Researcher: The target is the nucleoid-associated protein Dtur_0258 from Dictyoglomus, possibly just one domain of it: MKNPFEAMKQLKKLQEKMAKIEEELEQTLVEGTAGGGVVKIVMTAKEEVKEVKIDPEVVNKDEVDILEDLIAAALRDALTKAKEKSAEKMGSLTDGLPLPPGLF

The starting design is a 94-residue minibinder: SEEIREKYEKLIELIREIFRKLIQAEGTKARLRGKKIMEKAKGKGKGKEEIEKAKEEVKKLWKKSKKRMKYYMDLSEEMIREVLEEEEEEEEEQ

The predicted pose of the binder on its target:
């Protein structure tokens, strides 16, 4: 770091950007699906579940294990998408850092 | 003074939080990208050679990701040292 007072200014700017990104992630929705869409789970990029939609045609008391598998698959899909979105947005935080060009 | 100490402790915590999130984001991106590379190599009836190419690509991806994480760690340590030096200077001015 060339100048410690410049580092502190960069830190404050990064804090403000991080707070903005966290707010954006709370407002960003992703959708996980399974069975061609018969189970849909909506959550935020912060992994807060907002909605679960299940097609009534897959609800069968004698085949609950199928529904359980569909819910788990839709949840895994949603979590993957949420984590991908979060990492993508949080990665943009680097704009205020001295980054080696060949490494990034 | 305690007010000075608390001020600089908050700055150090902020540095740690920022770089923790950067390191986490880097690790998440590498893991998910590596998973996609391997799934693509396996999912289209591709042969053993394509799987080995994908493994090598994932290995290179992860090696570079670890270098980025190390750079973030080293940079955070440098920034923390600068904050501690500033704290010492301010306390001496008291």
């Amino acid at each position: 770091m060339k100048n410690p007072f410049e580092a502190m200014k960069q830190l404050k700017k990064l804090q403000e950007k991080m707070a903005k990104i966290e707010e954006e992630l709370e407002q960003t929705l992703v959708e996980g699906t399974a069975g061609g869409g018969v189970v849909k789970i909506v959550m935020t990029a912060k992994e807060e579940v907002k909605e679960v939609k299940i097609d009534p045609e897959v609800v069968n008391k004698d085949e609950v294990d199928i529904l359980e598998d569909l819910i788990a698959a839709a949840l895994r899909d949603a979590l993957t998408k949420a984590k991908e979105k979060s990492a993508e947005k949080m990665g943009s935080l680097t704009d205020g850092l001295p980054l080696p060009p060949g490494l990034f | 003074s305690e007010e000075i100490r608390e001020k600089y402790e908050k700055l150090i915590e902020l540095i740690r939080e920022i770089f923790r999130k950067l390191i986490q984001a880097e690790g998440t991106k590498a893991r998910l990208r590596g998973k996609k590379i391997m799934e693509k190599a396996k999912g289209k009836g591709k042969g053993k050679e394509e799987i080995e190419k994908a493994k090598e690509e994932v290995k290179k991806l992860w090696k570079k990701s670890k270098k980025r994480m190390k750079y973030y760690m080293d940079l955070s340590e440098e920034m923390i040292r600068e904050v501690l030096e500033e704290e010492e200077e301010e306390e001496e001015e008291q």

How does it sit?

Modeller: Every structure and every verdict on binding here is computed, not measured. The binder's first helix lays Leu14, Ile18, Ala25 and Leu32 along the target's helices, while its Lys21 and Lys36 form salt bridges with target Glu22 and Glu84. On its second helix, Arg68 and Tyr71 hydrogen-bond to the backbone of the target's hydrophobic tail, and Glu82 and Glu86 meet target Met1 and Met8. Each round mutates the parent sequence, meaning the best binder design so far.

Researcher: What comes of tryptophan in place of Phe19 and leucine in place of Val83?

Modeller: The predicted effect is negative. The larger ring trades target Leu97 for target Leu14, binder Leu83 finds no lasting partner, and binder Leu75 loses target Pro98. Weaker packing against the tail may be the cost.

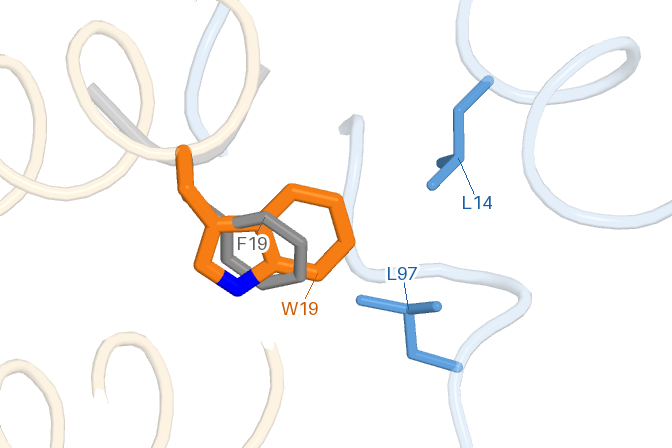
Tryptophan (orange) in place of Phe19 (gray), with target Leu14 and Leu97 in blue. These views use one predicted model apiece and draw its polar contacts as dashes; the description keeps to bonds found in a majority of the models.

Researcher: And tyrosine in place of Phe19, isoleucine in place of Lys21 and methionine in place of Lys64?

Modeller: That is a far poorer predicted binder, with no reliable placement on the target. Isoleucine cannot keep the salt bridge to target Glu22, and tyrosine adds a hydroxyl to a ring that met target Leu97. Either could matter.

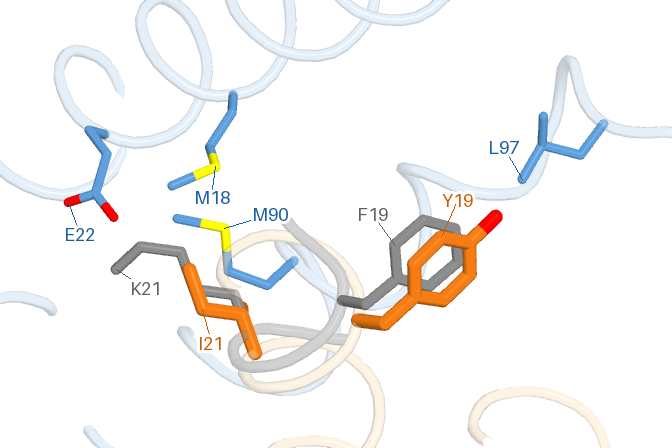
Isoleucine in place of Lys21 and tyrosine in place of Phe19, with target Glu22 and Leu97.

Researcher: What about tyrosine in place of both Ala25 and Thr28, with valine in place of Arg68?

Modeller: The calculation strongly disfavors it and leaves the arrangement uncertain. Both small residues lay against target Ala87, where rings may not fit, and valine cannot supply arginine's hydrogen bond to the tail.

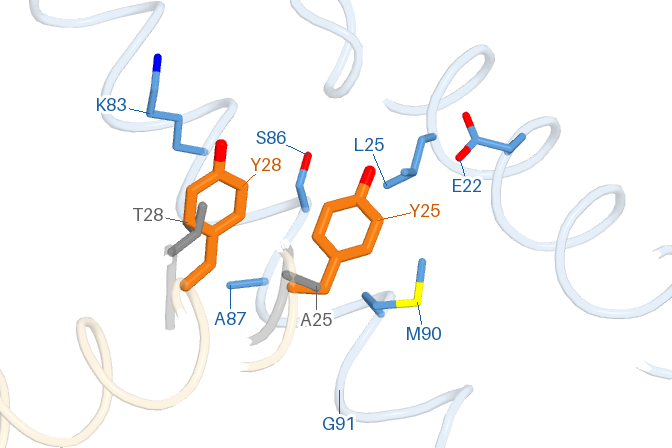
Tyrosine in place of Ala25 and Thr28, with target Lys83, Ala87 and Met90.

Researcher: Lysine in place of Ala25, valine in place of Glu82 and methionine in place of Glu86?

Modeller: These are expected to reduce affinity greatly. No dependable complex emerges, though a long, charged lysine plausibly suits the space by target Ala87 and Met90 poorly.

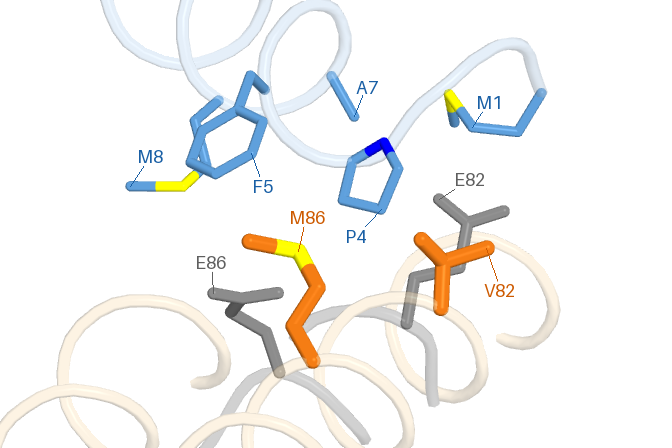
Valine in place of Glu82 and methionine in place of Glu86, with target Met1 and Met8.

Researcher: How about glutamate in place of Lys64, leucine in place of Tyr72 and aspartate in place of Glu82?

Modeller: Predicted binding is about the same, so the parent sequence stays. Leucine keeps target Phe104 but loses target Thr94, while the new acids only graze target Leu103 and Met1. Those weakened contacts may be peripheral.

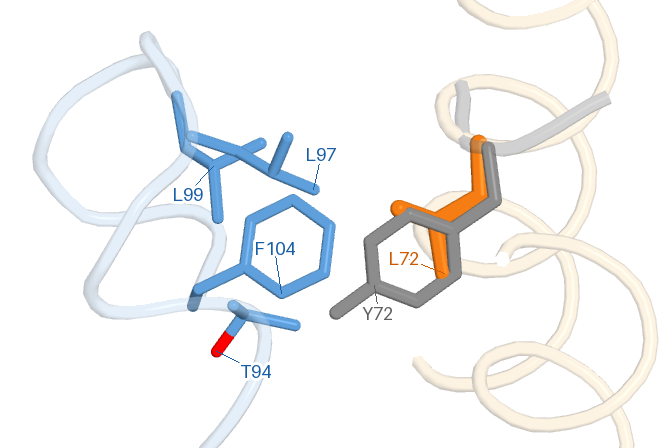
Leucine in place of Tyr72, with target Thr94 and Phe104.

Researcher: What follows from isoleucine in place of Lys36 and tyrosine in place of Arg68?

Modeller: The design comes out far behind in the prediction, with no trustworthy binding mode. Isoleucine cannot pair with target Glu84, and a rigid tyrosine may miss the backbone of target Leu103, which flexible arginine reached.

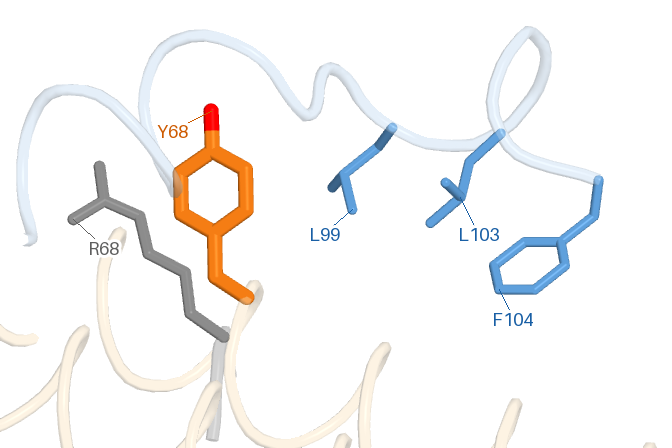
Tyrosine in place of Arg68, with target Leu103 and Phe104.

Researcher: Take isoleucine in place of Ala25, phenylalanine in place of Leu75 and leucine in place of Glu82.

Modeller: It is a poorer predicted binder, and it shifts on the target. Isoleucine trades target Ala87 for Thr94, phenylalanine moves along the tail from target Leu97 and Pro98 to Leu99, Leu103 and Phe104, and leucine meets target Pro4. Added bulk may force that move.

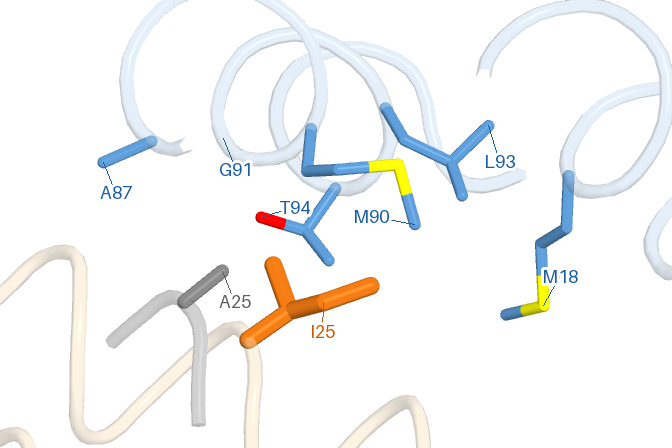
Isoleucine in place of Ala25, with target Ala87, Met90 and Thr94.

Researcher: And phenylalanine in place of Leu14 with tyrosine in place of Leu32?

Modeller: The prediction is essentially level, and neither is kept. Phenylalanine adds contacts with target Leu14 and Met18, but tyrosine loses target Lys83 and the salt bridge to target Glu84 disappears. Gains and losses may cancel.

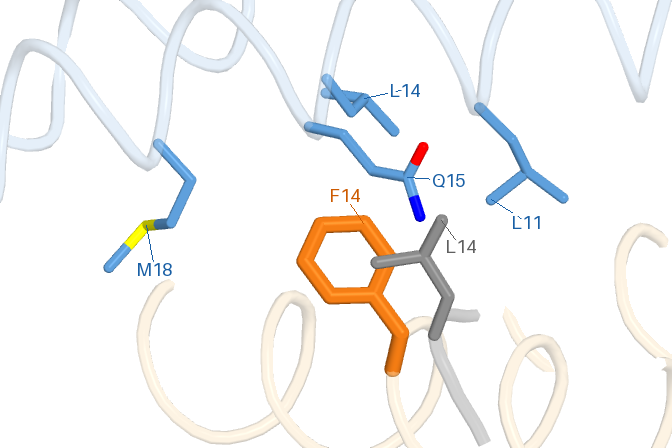
Phenylalanine in place of binder Leu14, with target Leu11, Leu14, Gln15 and Met18.

Researcher: What if tyrosine in place of Leu32 comes with alanine in place of Glu86?

Modeller: That pairing is disfavored by the calculation. Alanine lets go of target Met8, the binder shifts, and its Lys21 loses target Glu22. Tyrosine retains leucine's partners, which hints at alanine as the cause without isolating it.

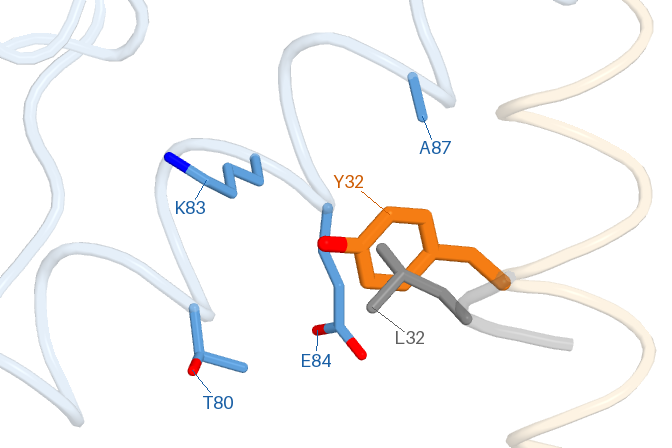
Tyrosine in place of Leu32, with target Lys83 and Glu84.

Researcher: Alanine in place of both Thr28 and Leu32?

Modeller: This is expected to reduce affinity. The shorter side chains give up most contact with target Lys83, and binder Lys36 loses its salt bridge. The original residues probably help seat this stretch of helix.

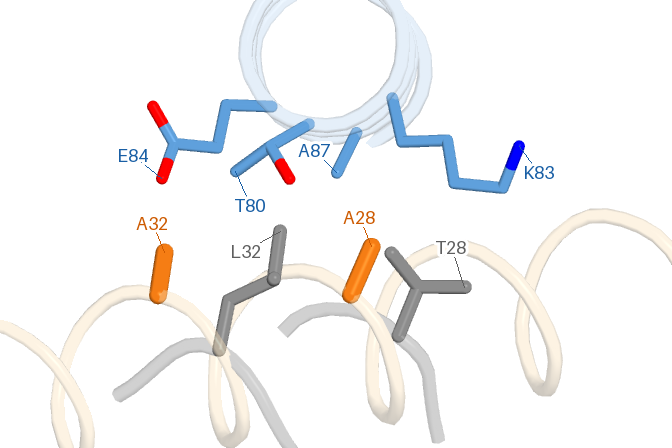
Alanine in place of Thr28 and Leu32, with target Lys83, Glu84 and Ala87.

Researcher: How does methionine in place of Lys29 fare with phenylalanine in place of Glu82?

Modeller: The predicted effect is strongly negative. Methionine keeps target Ala87 and phenylalanine adds target Pro4, yet binder Tyr71 loses its hydrogen bond to target Pro98 and its contact with target Phe104. The local contacts don't explain why the tail loosens.

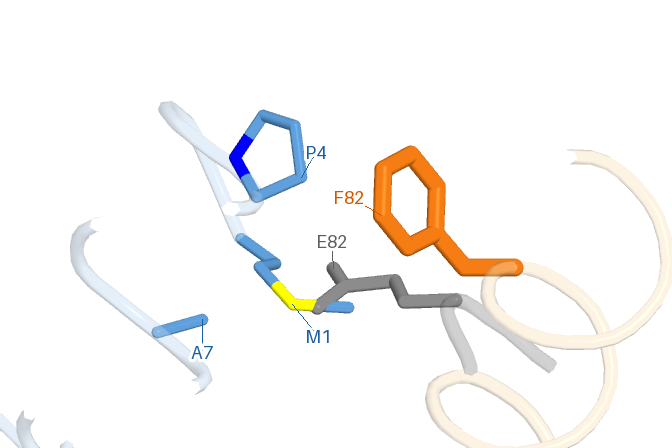
Phenylalanine in place of Glu82, with target Met1 and Pro4.

Researcher: And valine in place of Leu32 with arginine in place of Glu82?

Modeller: It falls far behind in the prediction. Arginine gains a hydrogen bond to the backbone of target Lys2, but valine loses target Lys83, and packing thins at target Leu11, Met90 and Leu103. The scattered losses apparently outweigh the new bond.

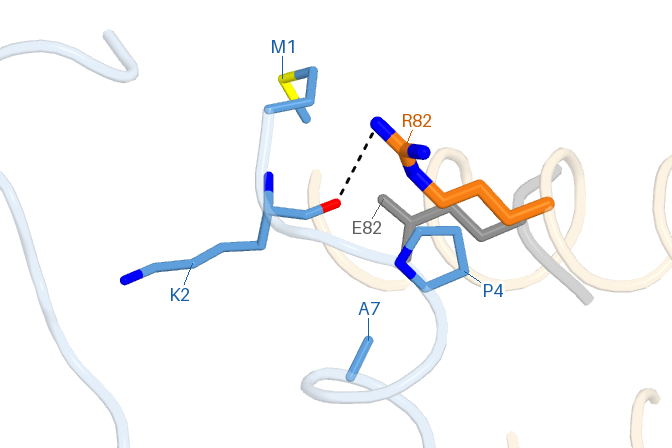
Arginine in place of Glu82, with target Lys2 and Pro4.

Researcher: What of asparagine in place of Lys21, isoleucine in place of Ala25 and tryptophan in place of Arg68?

Modeller: That gives a much poorer predicted binder, whose position is unresolved. It removes the charge paired with target Glu22, adds bulk near target Ala87 and replaces a hydrogen-bond partner of the tail. Their effects cannot be separated.

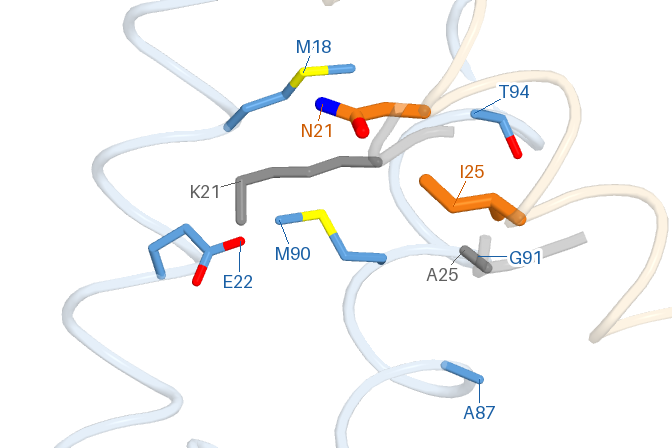
Isoleucine in place of Ala25 and asparagine in place of Lys21, with target Glu22, Ala87 and Met90.

Researcher: Tyrosine in place of Ala25 and glycine in place of Met79?

Modeller: The pair is heavily disfavored by the calculation, and no convincing complex forms. Tyrosine may crowd target Ala87, while glycine removes the side chain that met target Met1 and Leu11 and could weaken the helix.

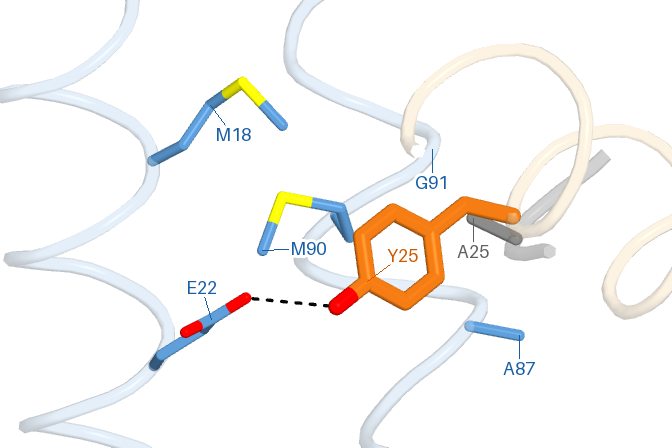
Tyrosine in place of Ala25, with target Ala87 and Met90.

Researcher: Consider alanine in place of Lys29, isoleucine in place of Arg68 and histidine in place of Tyr72.

Modeller: They are expected to reduce affinity sharply. The new contacts are uncertain, but binder Arg68 and Tyr72 both lay against target Phe104, so a weaker hold on the tail is plausible.

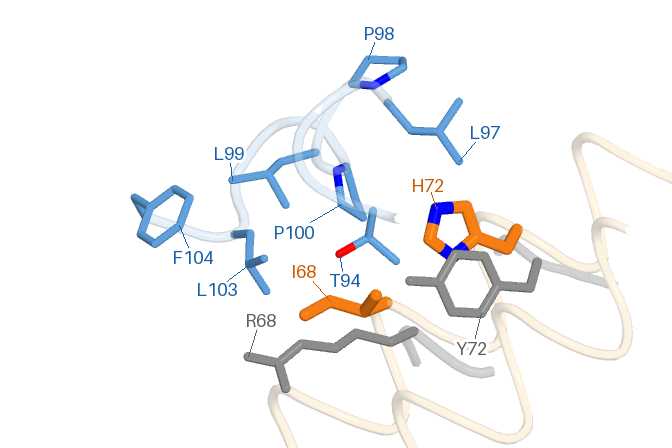
Histidine in place of Tyr72 and isoleucine in place of Arg68, with target Thr94, Leu103 and Phe104.

Researcher: What about valine in place of Ile18, asparagine in place of Leu22 and glutamate in place of Leu32?

Modeller: The predicted effect is large and negative, with no settled geometry. Valine offers less to target Leu14 and Met18, asparagine brings polarity toward target Leu93, and glutamate may repel target Glu84.

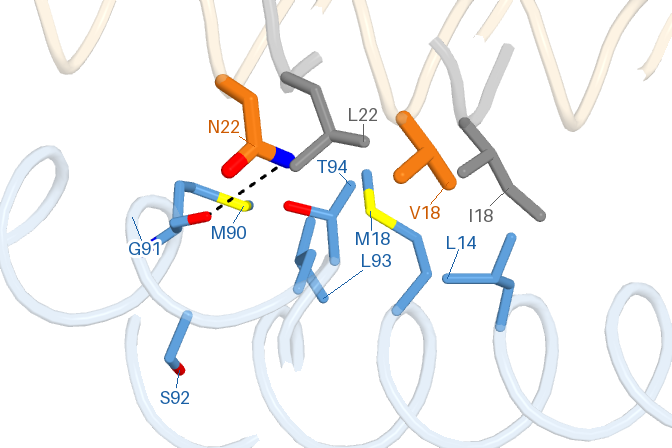
Valine in place of Ile18 and asparagine in place of Leu22, with target Leu14, Met18 and Leu93.

Researcher: Histidine in place of Ile18, arginine in place of Lys21 and alanine in place of Glu86?

Modeller: This design also comes out far behind in the prediction and cannot be placed reliably. Arginine preserves the charge, but histidine is polar for the patch at target Leu14 and Met18, and alanine may fall short of target Met8.

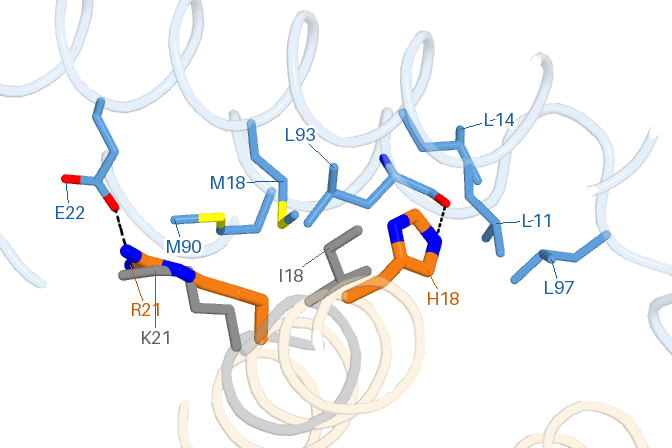
Histidine in place of Ile18 and arginine in place of Lys21, with target Leu14, Met18 and Glu22.

Researcher: And leucine in place of both Lys29 and Glu86, with glycine in place of Glu82?

Modeller: This is favored by the calculation and becomes the parent sequence. Binder Leu29 meets target Glu88 as well as Ala87, and binder Leu86 covers target Pro4 as well as Met8. Glycine merely brushes the target, while binder Met79 gains target Gln10 and Leu14. Less bulk and charge may let the target's largely hydrophobic first helix settle closer, though no single mutation can take the credit.

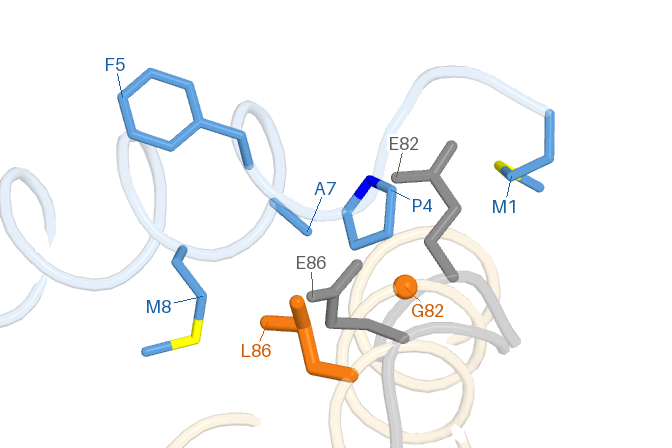
Leucine in place of Glu86 and glycine in place of Glu82, with target Pro4, Ala7 and Met8.

Researcher: On that parent sequence, what about tyrosine in place of Leu11 and serine in place of Leu14?

Modeller: The result is a better predicted binder, and both are kept. Tyrosine retains the contacts with target Met8 and Leu11. Serine exchanges leucine's packing for a hydrogen bond to target Gln15, which binder Ile18 now also touches. A hydroxyl may suit that polar residue, but the mutations are not tested apart.

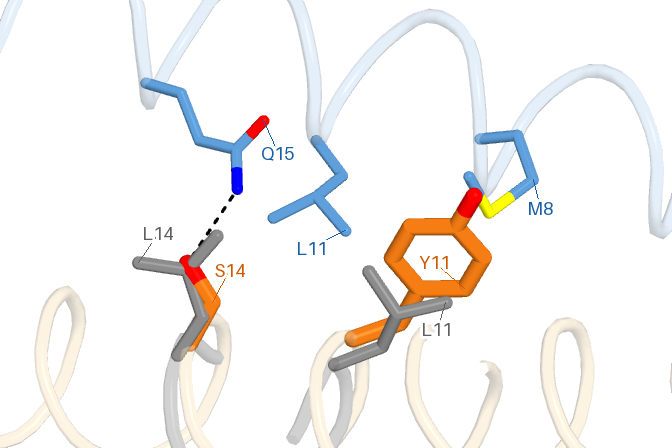
Tyrosine in place of binder Leu11 and serine in place of binder Leu14, with target Met8, Leu11 and Gln15.

Researcher: Which design is best overall?

Modeller: The one carrying Tyr11, Ser14, Leu29, Gly82 and Leu86, a far better predicted binder than the start, with a confidently modelled interface: SEEIREKYEKYIESIREIFRKLIQAEGTLARLRGKKIMEKAKGKGKGKEEIEKAKEEVKKLWKKSKKRMKYYMDLSEEMIRGVLELEEEEEEEQ

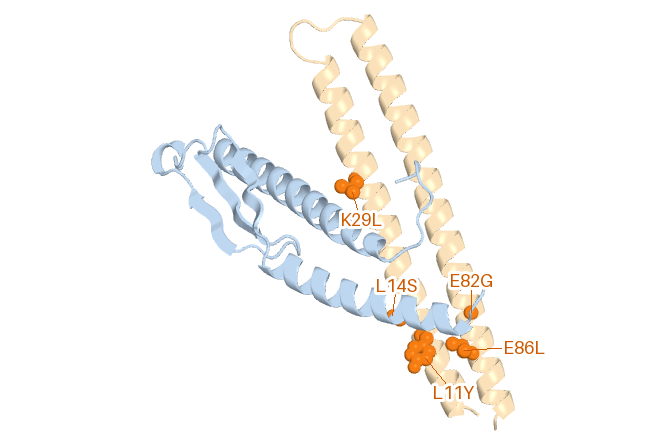
The final complex, with the target pale blue, the binder pale orange and the side chains that differ from the start as orange spheres.

Researcher: So what does this target want from a binder?

Modeller: The predictions favor a hydrophobic face with a few polar anchors, although every round combines mutations, so individual roles are inferred. Binder Ile18, Phe19, Leu22 and Met79 supply the nonpolar middle. Binder Arg68 and Tyr71 hydrogen-bond to the tail's backbone, and binder Lys21 and Lys36 pair with target Glu22 and Glu84. Along the target's first helix, the favored binder combination is aromatic Tyr11, small polar Ser14, tiny Gly82 and hydrophobic Leu86, with Leu29 facing the other helix.

The predictions also favor keeping binder Ala25 small, since every design that enlarges it falls behind. So do all those that replace the binder's Arg68 or Lys21, put a hydrophobic residue or arginine at its position 82, or make its nonpolar middle smaller or more polar.